Engineer: The binder covers a stretch of exposed strands and neighbouring helices on a PqqD family protein from an unclassified Sphingomonas.

The target sequence: MTLTRAEGWLVASVSDEILMLNIERGEYVGLNETGAVIWELLETPQTIEQLVASLLTRFEVDAVQATAEVNAFIEQAMQKGMVQQR

The starting minibinder, 66 residues long: MKLSKERREYYLRRFLRAAEAFREAGLLTDEEAERAKRMIRENPIVNLDKYDLDDDDYRPWKRRRR

Backbone model:
Amino acid sequence: MTLTRAEGWLVASVSDEILMLNIERGEYVGLNETGAVIWELLETPQTIEQLVASLLTRFEVDAVQATAEVNAFIEQAMQKGMVQQR
Amino acid sequence: MKLSKERREYYLRRFLRAAEAFREAGLLTDEEAERAKRMIRENPIVNLDKYDLDDDDYRPWKRRRR
Repeated sequence: MTLTRAEGWLVASVSDEILMLNIERGEYVGLNETGAVIWELLETPQTIEQLVASLLTRFEVDAVQATAEVNAFIEQAMQKGMVQQR
Repeated sequence: MKLSKERREYYLRRFLRAAEAFREAGLLTDEEAERAKRMIRENPIVNLDKYDLDDDDYRPWKRRRR
């Protein structure tokens, strides 16, 4: 399962945070530093495993926690139309 | 958990400013920018991060050096 960014989102970076806006869907989202890194990684197609591996190199977090949080993030992102699977 | 009043107000202002910045940059029309601002005011902060920008659980992970 490969994940990609969906179309239609405008992004404003503020410090380590991101505001994302999709007028057509009527959605807006604020991402904290961790969410912003996940979004950065999705500039190219990624699997959940690849996202987790990248986060483990960037943050002091264990694999169990990172996996749980990535899955939760992706589930919500798909519901909001930010991320889609190929 | 829910954000403190101060943090909710902070993010409201930041998001309204960002919508205006998109308009100034030509990424939104005037009509689209006004719709975005209305949406932000009527639907206070929703986020996909682990902590939902609530009270004091803002930064769950410490960065490693590169």

How do they meet?

Analyst: Structures and verdicts on binding alike are computed predictions, not measurements. Two binder helices cover target L10, L19, L21 and Y28, a short strand pairs with target G30, and the tail lays W61 against the target's helices.

Engineer: What does L28->M do to the binder?

Analyst: It is predicted to be harmful. Binder L28 rests against target L10, while the methionine variant cannot be placed reliably. Branched leucine may fit better than a flexible chain, and the starting design remains the current lead.

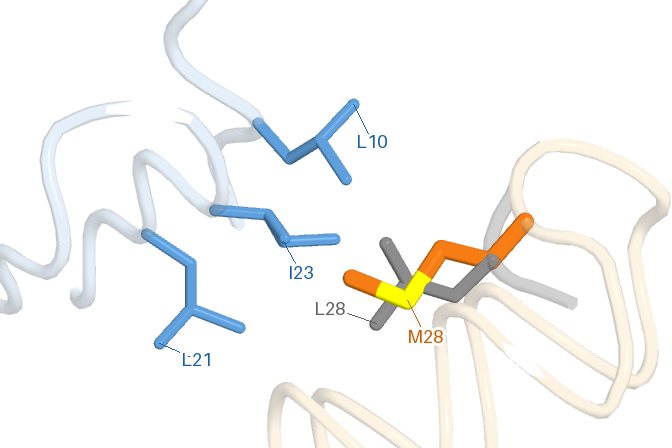
L28->M near target L10, L21 and I23, with the old side chain gray, the new one orange and target residues blue. Each close-up shows one of several predicted models, with close polar atoms joined by dashes; the text follows the consensus of the predictions, so the two can differ.

Engineer: And A18->W + Y58->L?

Analyst: That variant is far less likely to bind, by the model. Binder A18 sits against target L19, and Y58 grazes target N32. No dependable arrangement emerges afterwards. Tryptophan may crowd the first helix's interface, but neither replacement is tested alone.

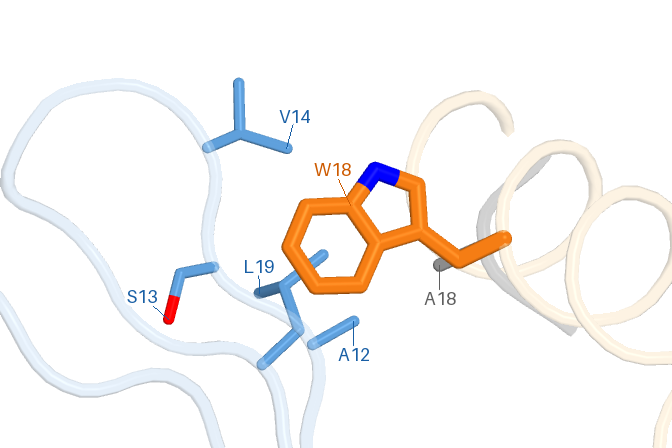
A18->W beside target A12, S13, V14 and L19.

Engineer: What about R14->Q + N47->V?

Analyst: It is predicted to bind far more tightly and becomes the current lead. Binder R14 leans on target V14, whereas Q14 only brushes V14 and L19. In the binder's strand, V47 turns a glancing contact with target G30 into a close one. Binder R7 also gains a salt bridge to target E17, though W61 loses its hydrogen bond to target E69. Valine's preference for strands may help, but the credit belongs to the pair.

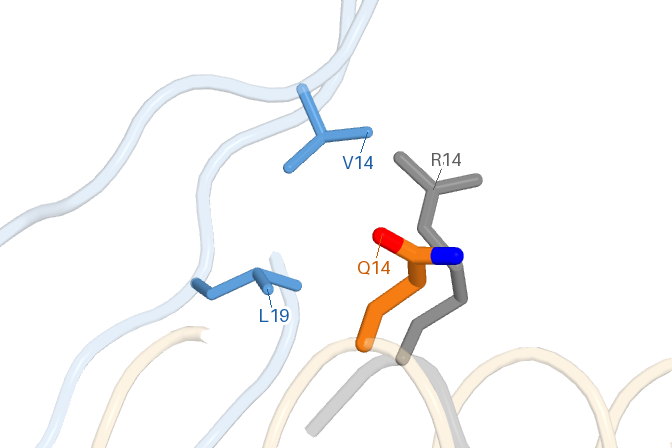
R14->Q with target V14 and L19.

Engineer: How does R35->Y + R64->V fare?

Analyst: Predicted binding is about level, so neither is kept. Binder Y35 meets target I23 more fully than arginine does. V64 retains the backbone pairing with target R58 but gives up hydrogen bonds to the target backbone at L56 and F59. The effects may cancel, or both may be small.

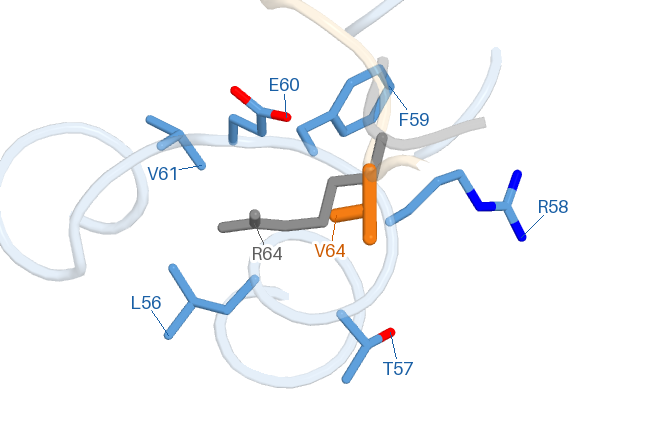
R64->V along target L56 through V61.

Engineer: And M39->K + W61->S?

Analyst: The pair is predicted to be very harmful. Binder M39 spans target G26, E27 and Y28, while lysine reaches only G26. W61 fills a broad patch including target L55, F59 and V61, where serine offers just a hydrogen bond to target Q65. Lost hydrophobic burial is a plausible cause at either site.

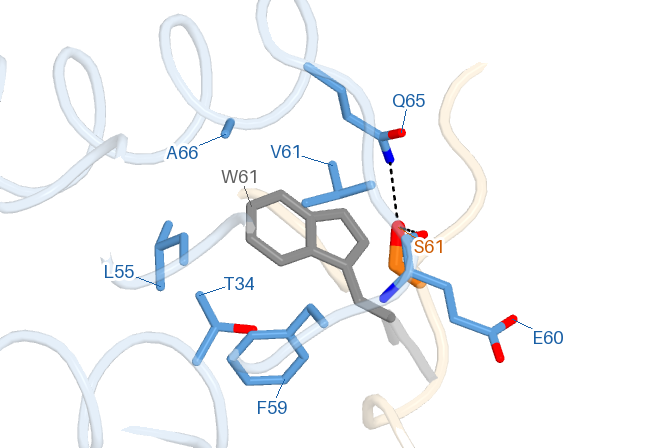
W61->S amid target T34, L55, F59, V61 and Q65.

Engineer: What happens with A36->L?

Analyst: It is predicted to bind much more weakly. Binder A36 touches target L21, and leucine keeps that contact while adding target I23, so the contacts don't explain the drop. Perhaps the second helix has room for only a small residue here.

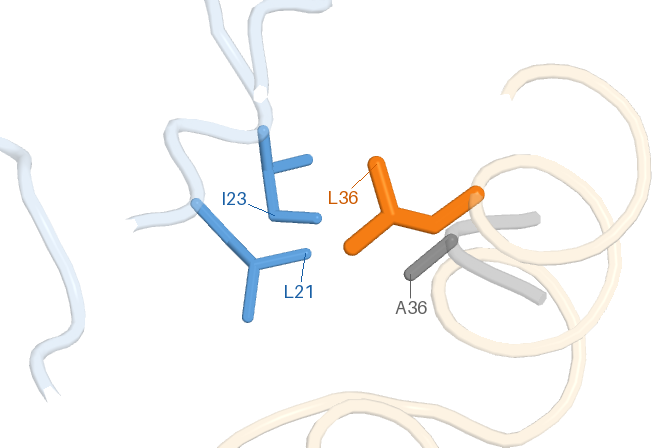
A36->L facing target L21 and I23.

Engineer: And Y11->R?

Analyst: By the model, this one is less likely to bind. Binder Y11 hydrogen-bonds to target E17 and lies against target L19. Arginine forms a salt bridge with E17, but the L19 contact disappears, as does binder R7's bridge. It seems to trade one charge pair for another while sacrificing the ring.

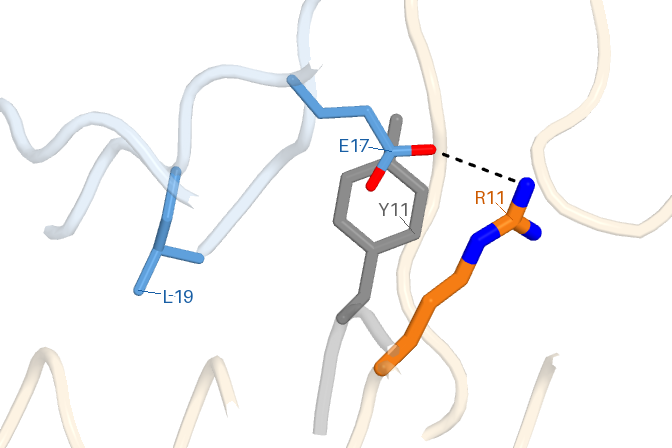
Y11->R next to target E17 and L19.

Engineer: How about R35->F + Y51->N?

Analyst: It is predicted to be harmless but no improvement, so the current lead stands. Binder F35 settles onto target I23 and G26, where arginine only skims I23. N51 loses tyrosine's contact with target E69, possibly offsetting that gain.

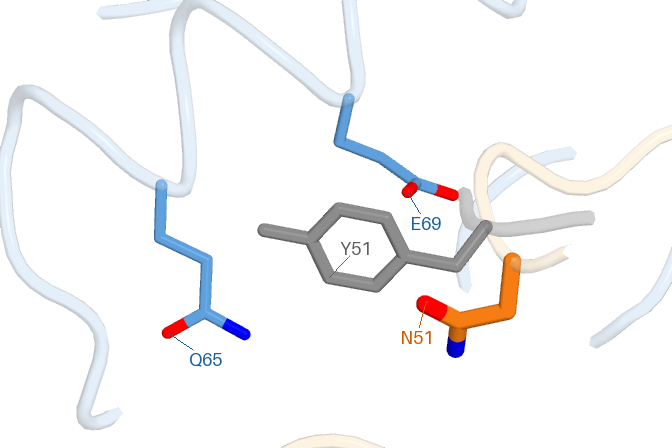
Y51->N near target Q65 and E69.

Engineer: What comes of E32->F + P44->W?

Analyst: The variant is much less likely to bind, by the model. Binder E32 and P44 only graze target I23 and Y28, respectively, and the variant has no trustworthy placement. Losing proline may disturb its loop, though this pair cannot isolate that.

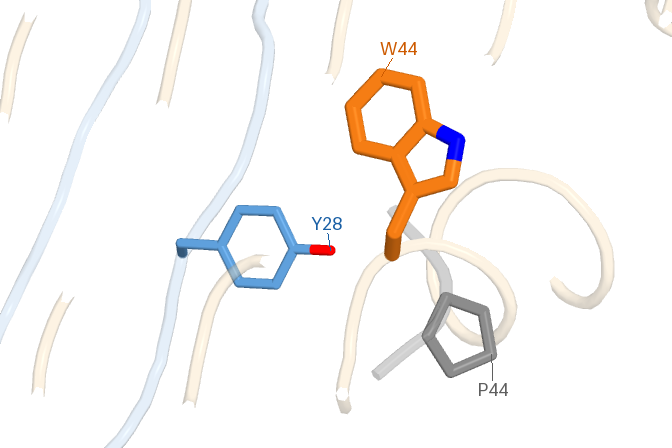
P44->W near target Y28, with the variant laid onto the earlier design's pose.

Engineer: And K50->H?

Analyst: The prediction hardly moves, and lysine stays. Histidine keeps contact with target E69 but loses the backbone hydrogen bond there and the contact with target T34, suggesting those add little.

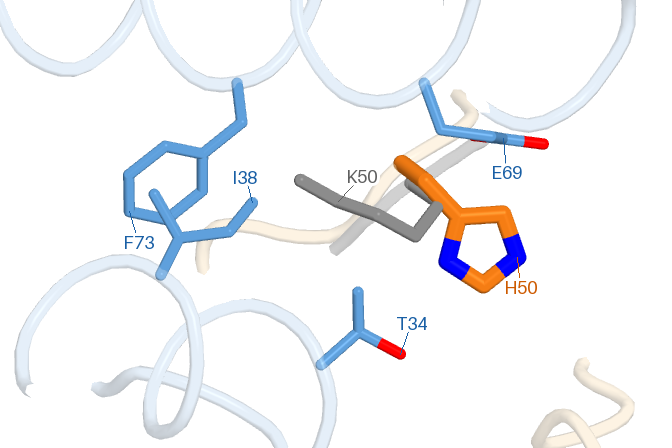
K50->H among target T34, I38, E69 and F73.

Engineer: What about P44->L?

Analyst: This is predicted to be strongly harmful. Leucine loses proline's light touch on target Y28, and neighbouring binder I45 loses its backbone hydrogen bond to that residue. Binder A36 also leaves target L21. Proline probably shapes the loop for its neighbours, which would fit the tryptophan variant too.

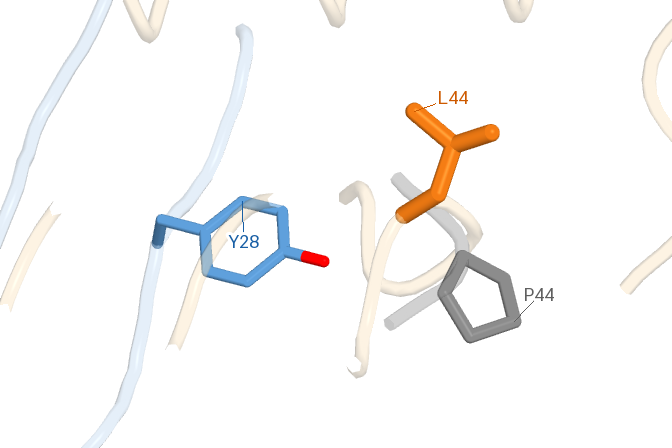
P44->L beside target Y28.

Engineer: And D49->G?

Analyst: It is predicted to be helpful, and this variant becomes the current lead. Binder D49 makes only glancing contact with target N32, E69 and Q76, whereas G49 hydrogen-bonds through its backbone to target N32 and T34. Glycine may let the loop approach more closely, and it removes a negative charge near E69.

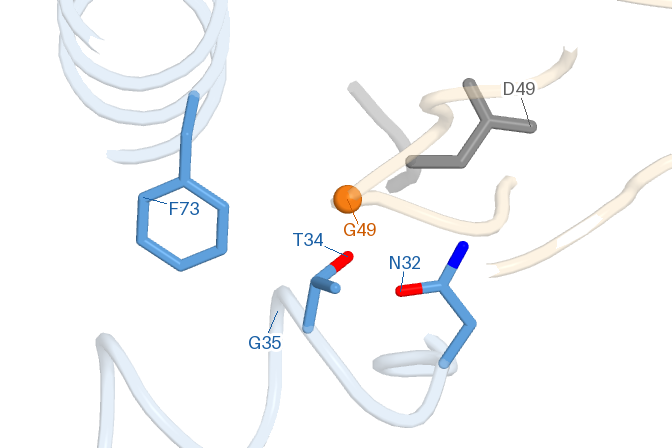
D49->G with target N32, T34, G35 and F73.

Engineer: How does R64->K compare?

Analyst: It is about as likely to bind, by the model, so arginine remains. Lysine preserves the hydrogen bond to target L56 and the backbone pairing with target R58, losing the bond to target F59. Since valine also keeps that pairing, the backbone may matter most here.

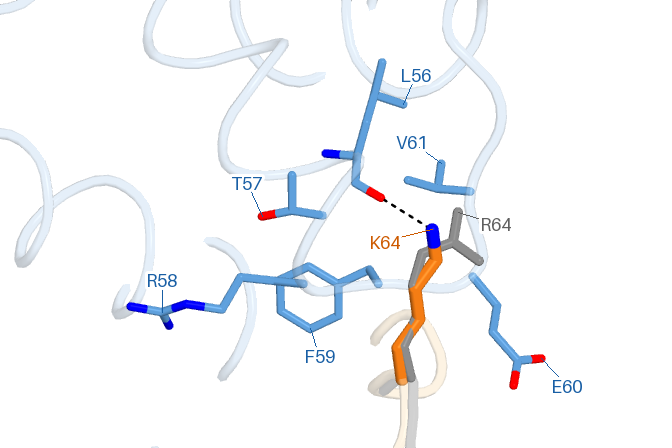
R64->K along target L56 through V61.

Engineer: And R59->G?

Analyst: Predicted binding is essentially unchanged, and the replacement is not adopted. Neither residue holds a lasting contact with the target. Binder G49 loses its hydrogen bond to target N32, apparently at little cost.

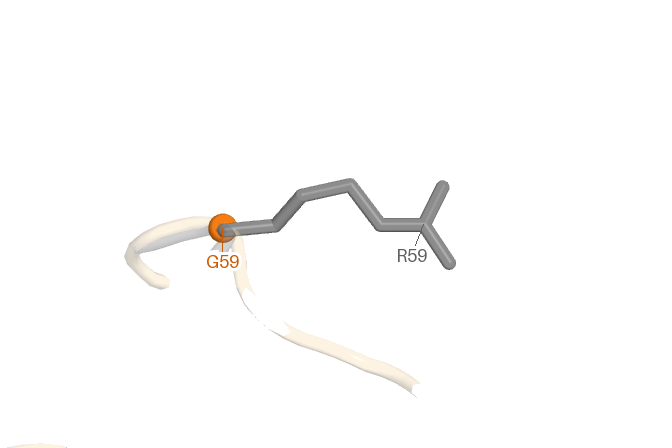
R59->G, with no target residue close enough to draw.

Engineer: What does R63->L do?

Analyst: It is predicted to be harmless, without displacing the current lead. Leucine stays against target F59, giving up both a salt bridge to target E33 and an approach to the like charge of target R58. Losing attraction and repulsion together may balance out.

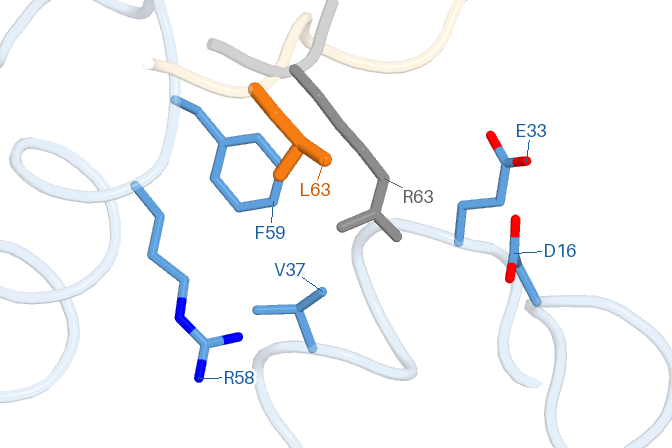
R63->L near target E33, V37, R58 and F59.

Engineer: And Y51->V + Y58->A?

Analyst: The model finds no real difference, so both tyrosines stay. Binder Y51 lies against target T34 and E69, while valine scarcely reaches E69. Alanine drops Y58's contact with target N32. Both rings appear dispensable.

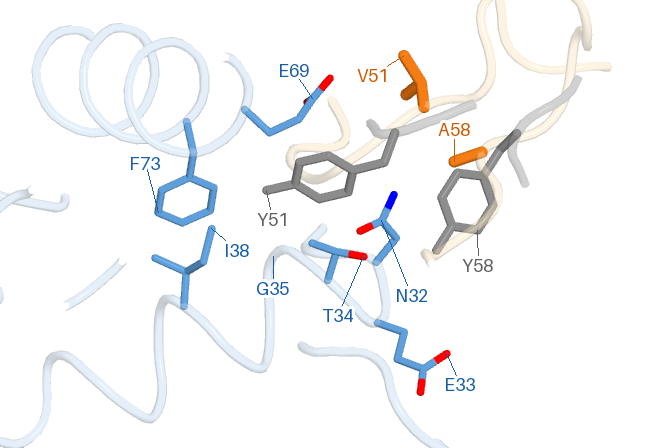
Y51->V + Y58->A around target N32, T34 and E69.

Engineer: Which design comes out best overall?

Analyst: The one carrying R14->Q + N47->V + D49->G, which is predicted to bind far more tightly than the start, with a confidently modelled interface.

Its sequence: MKLSKERREYYLRQFLRAAEAFREAGLLTDEEAERAKRMIRENPIVVLGKYDLDDDDYRPWKRRRR

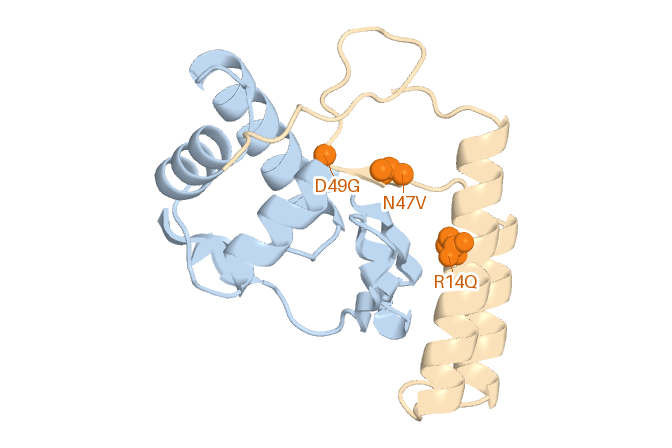
The whole final complex, target pale blue and binder pale orange, with side chains that differ from the start as orange spheres.

Engineer: So what does this target want from a binder?

Analyst: The predictions favor hydrophobic coverage tied together by backbone hydrogen bonds. Binder F15, F22, L28 and M39 cover the target strands around L10, L19, L21 and Y28, while binder Y11 and R7 supply a hydrogen bond and a positive charge to target E17. Binder V46 and L48 pair with the target backbone at G30 and N32, with L48 nestled against target F73 and A77. In the tail, W61 provides a large aromatic side chain for target L55, F59 and V61.

They also favor small alanine at binder position 36, proline at 44, glycine at 49, and glutamine at 14 together with valine at 47. Binder positions 35, 50, 51, 58, 59, 63 and 64 tolerate the replacements tried. The predictions argue against methionine at 28, arginine at 11 and leucine at 36 or 44. From paired replacements only, they also discourage bulk at 18 and polar residues at 39 and 61.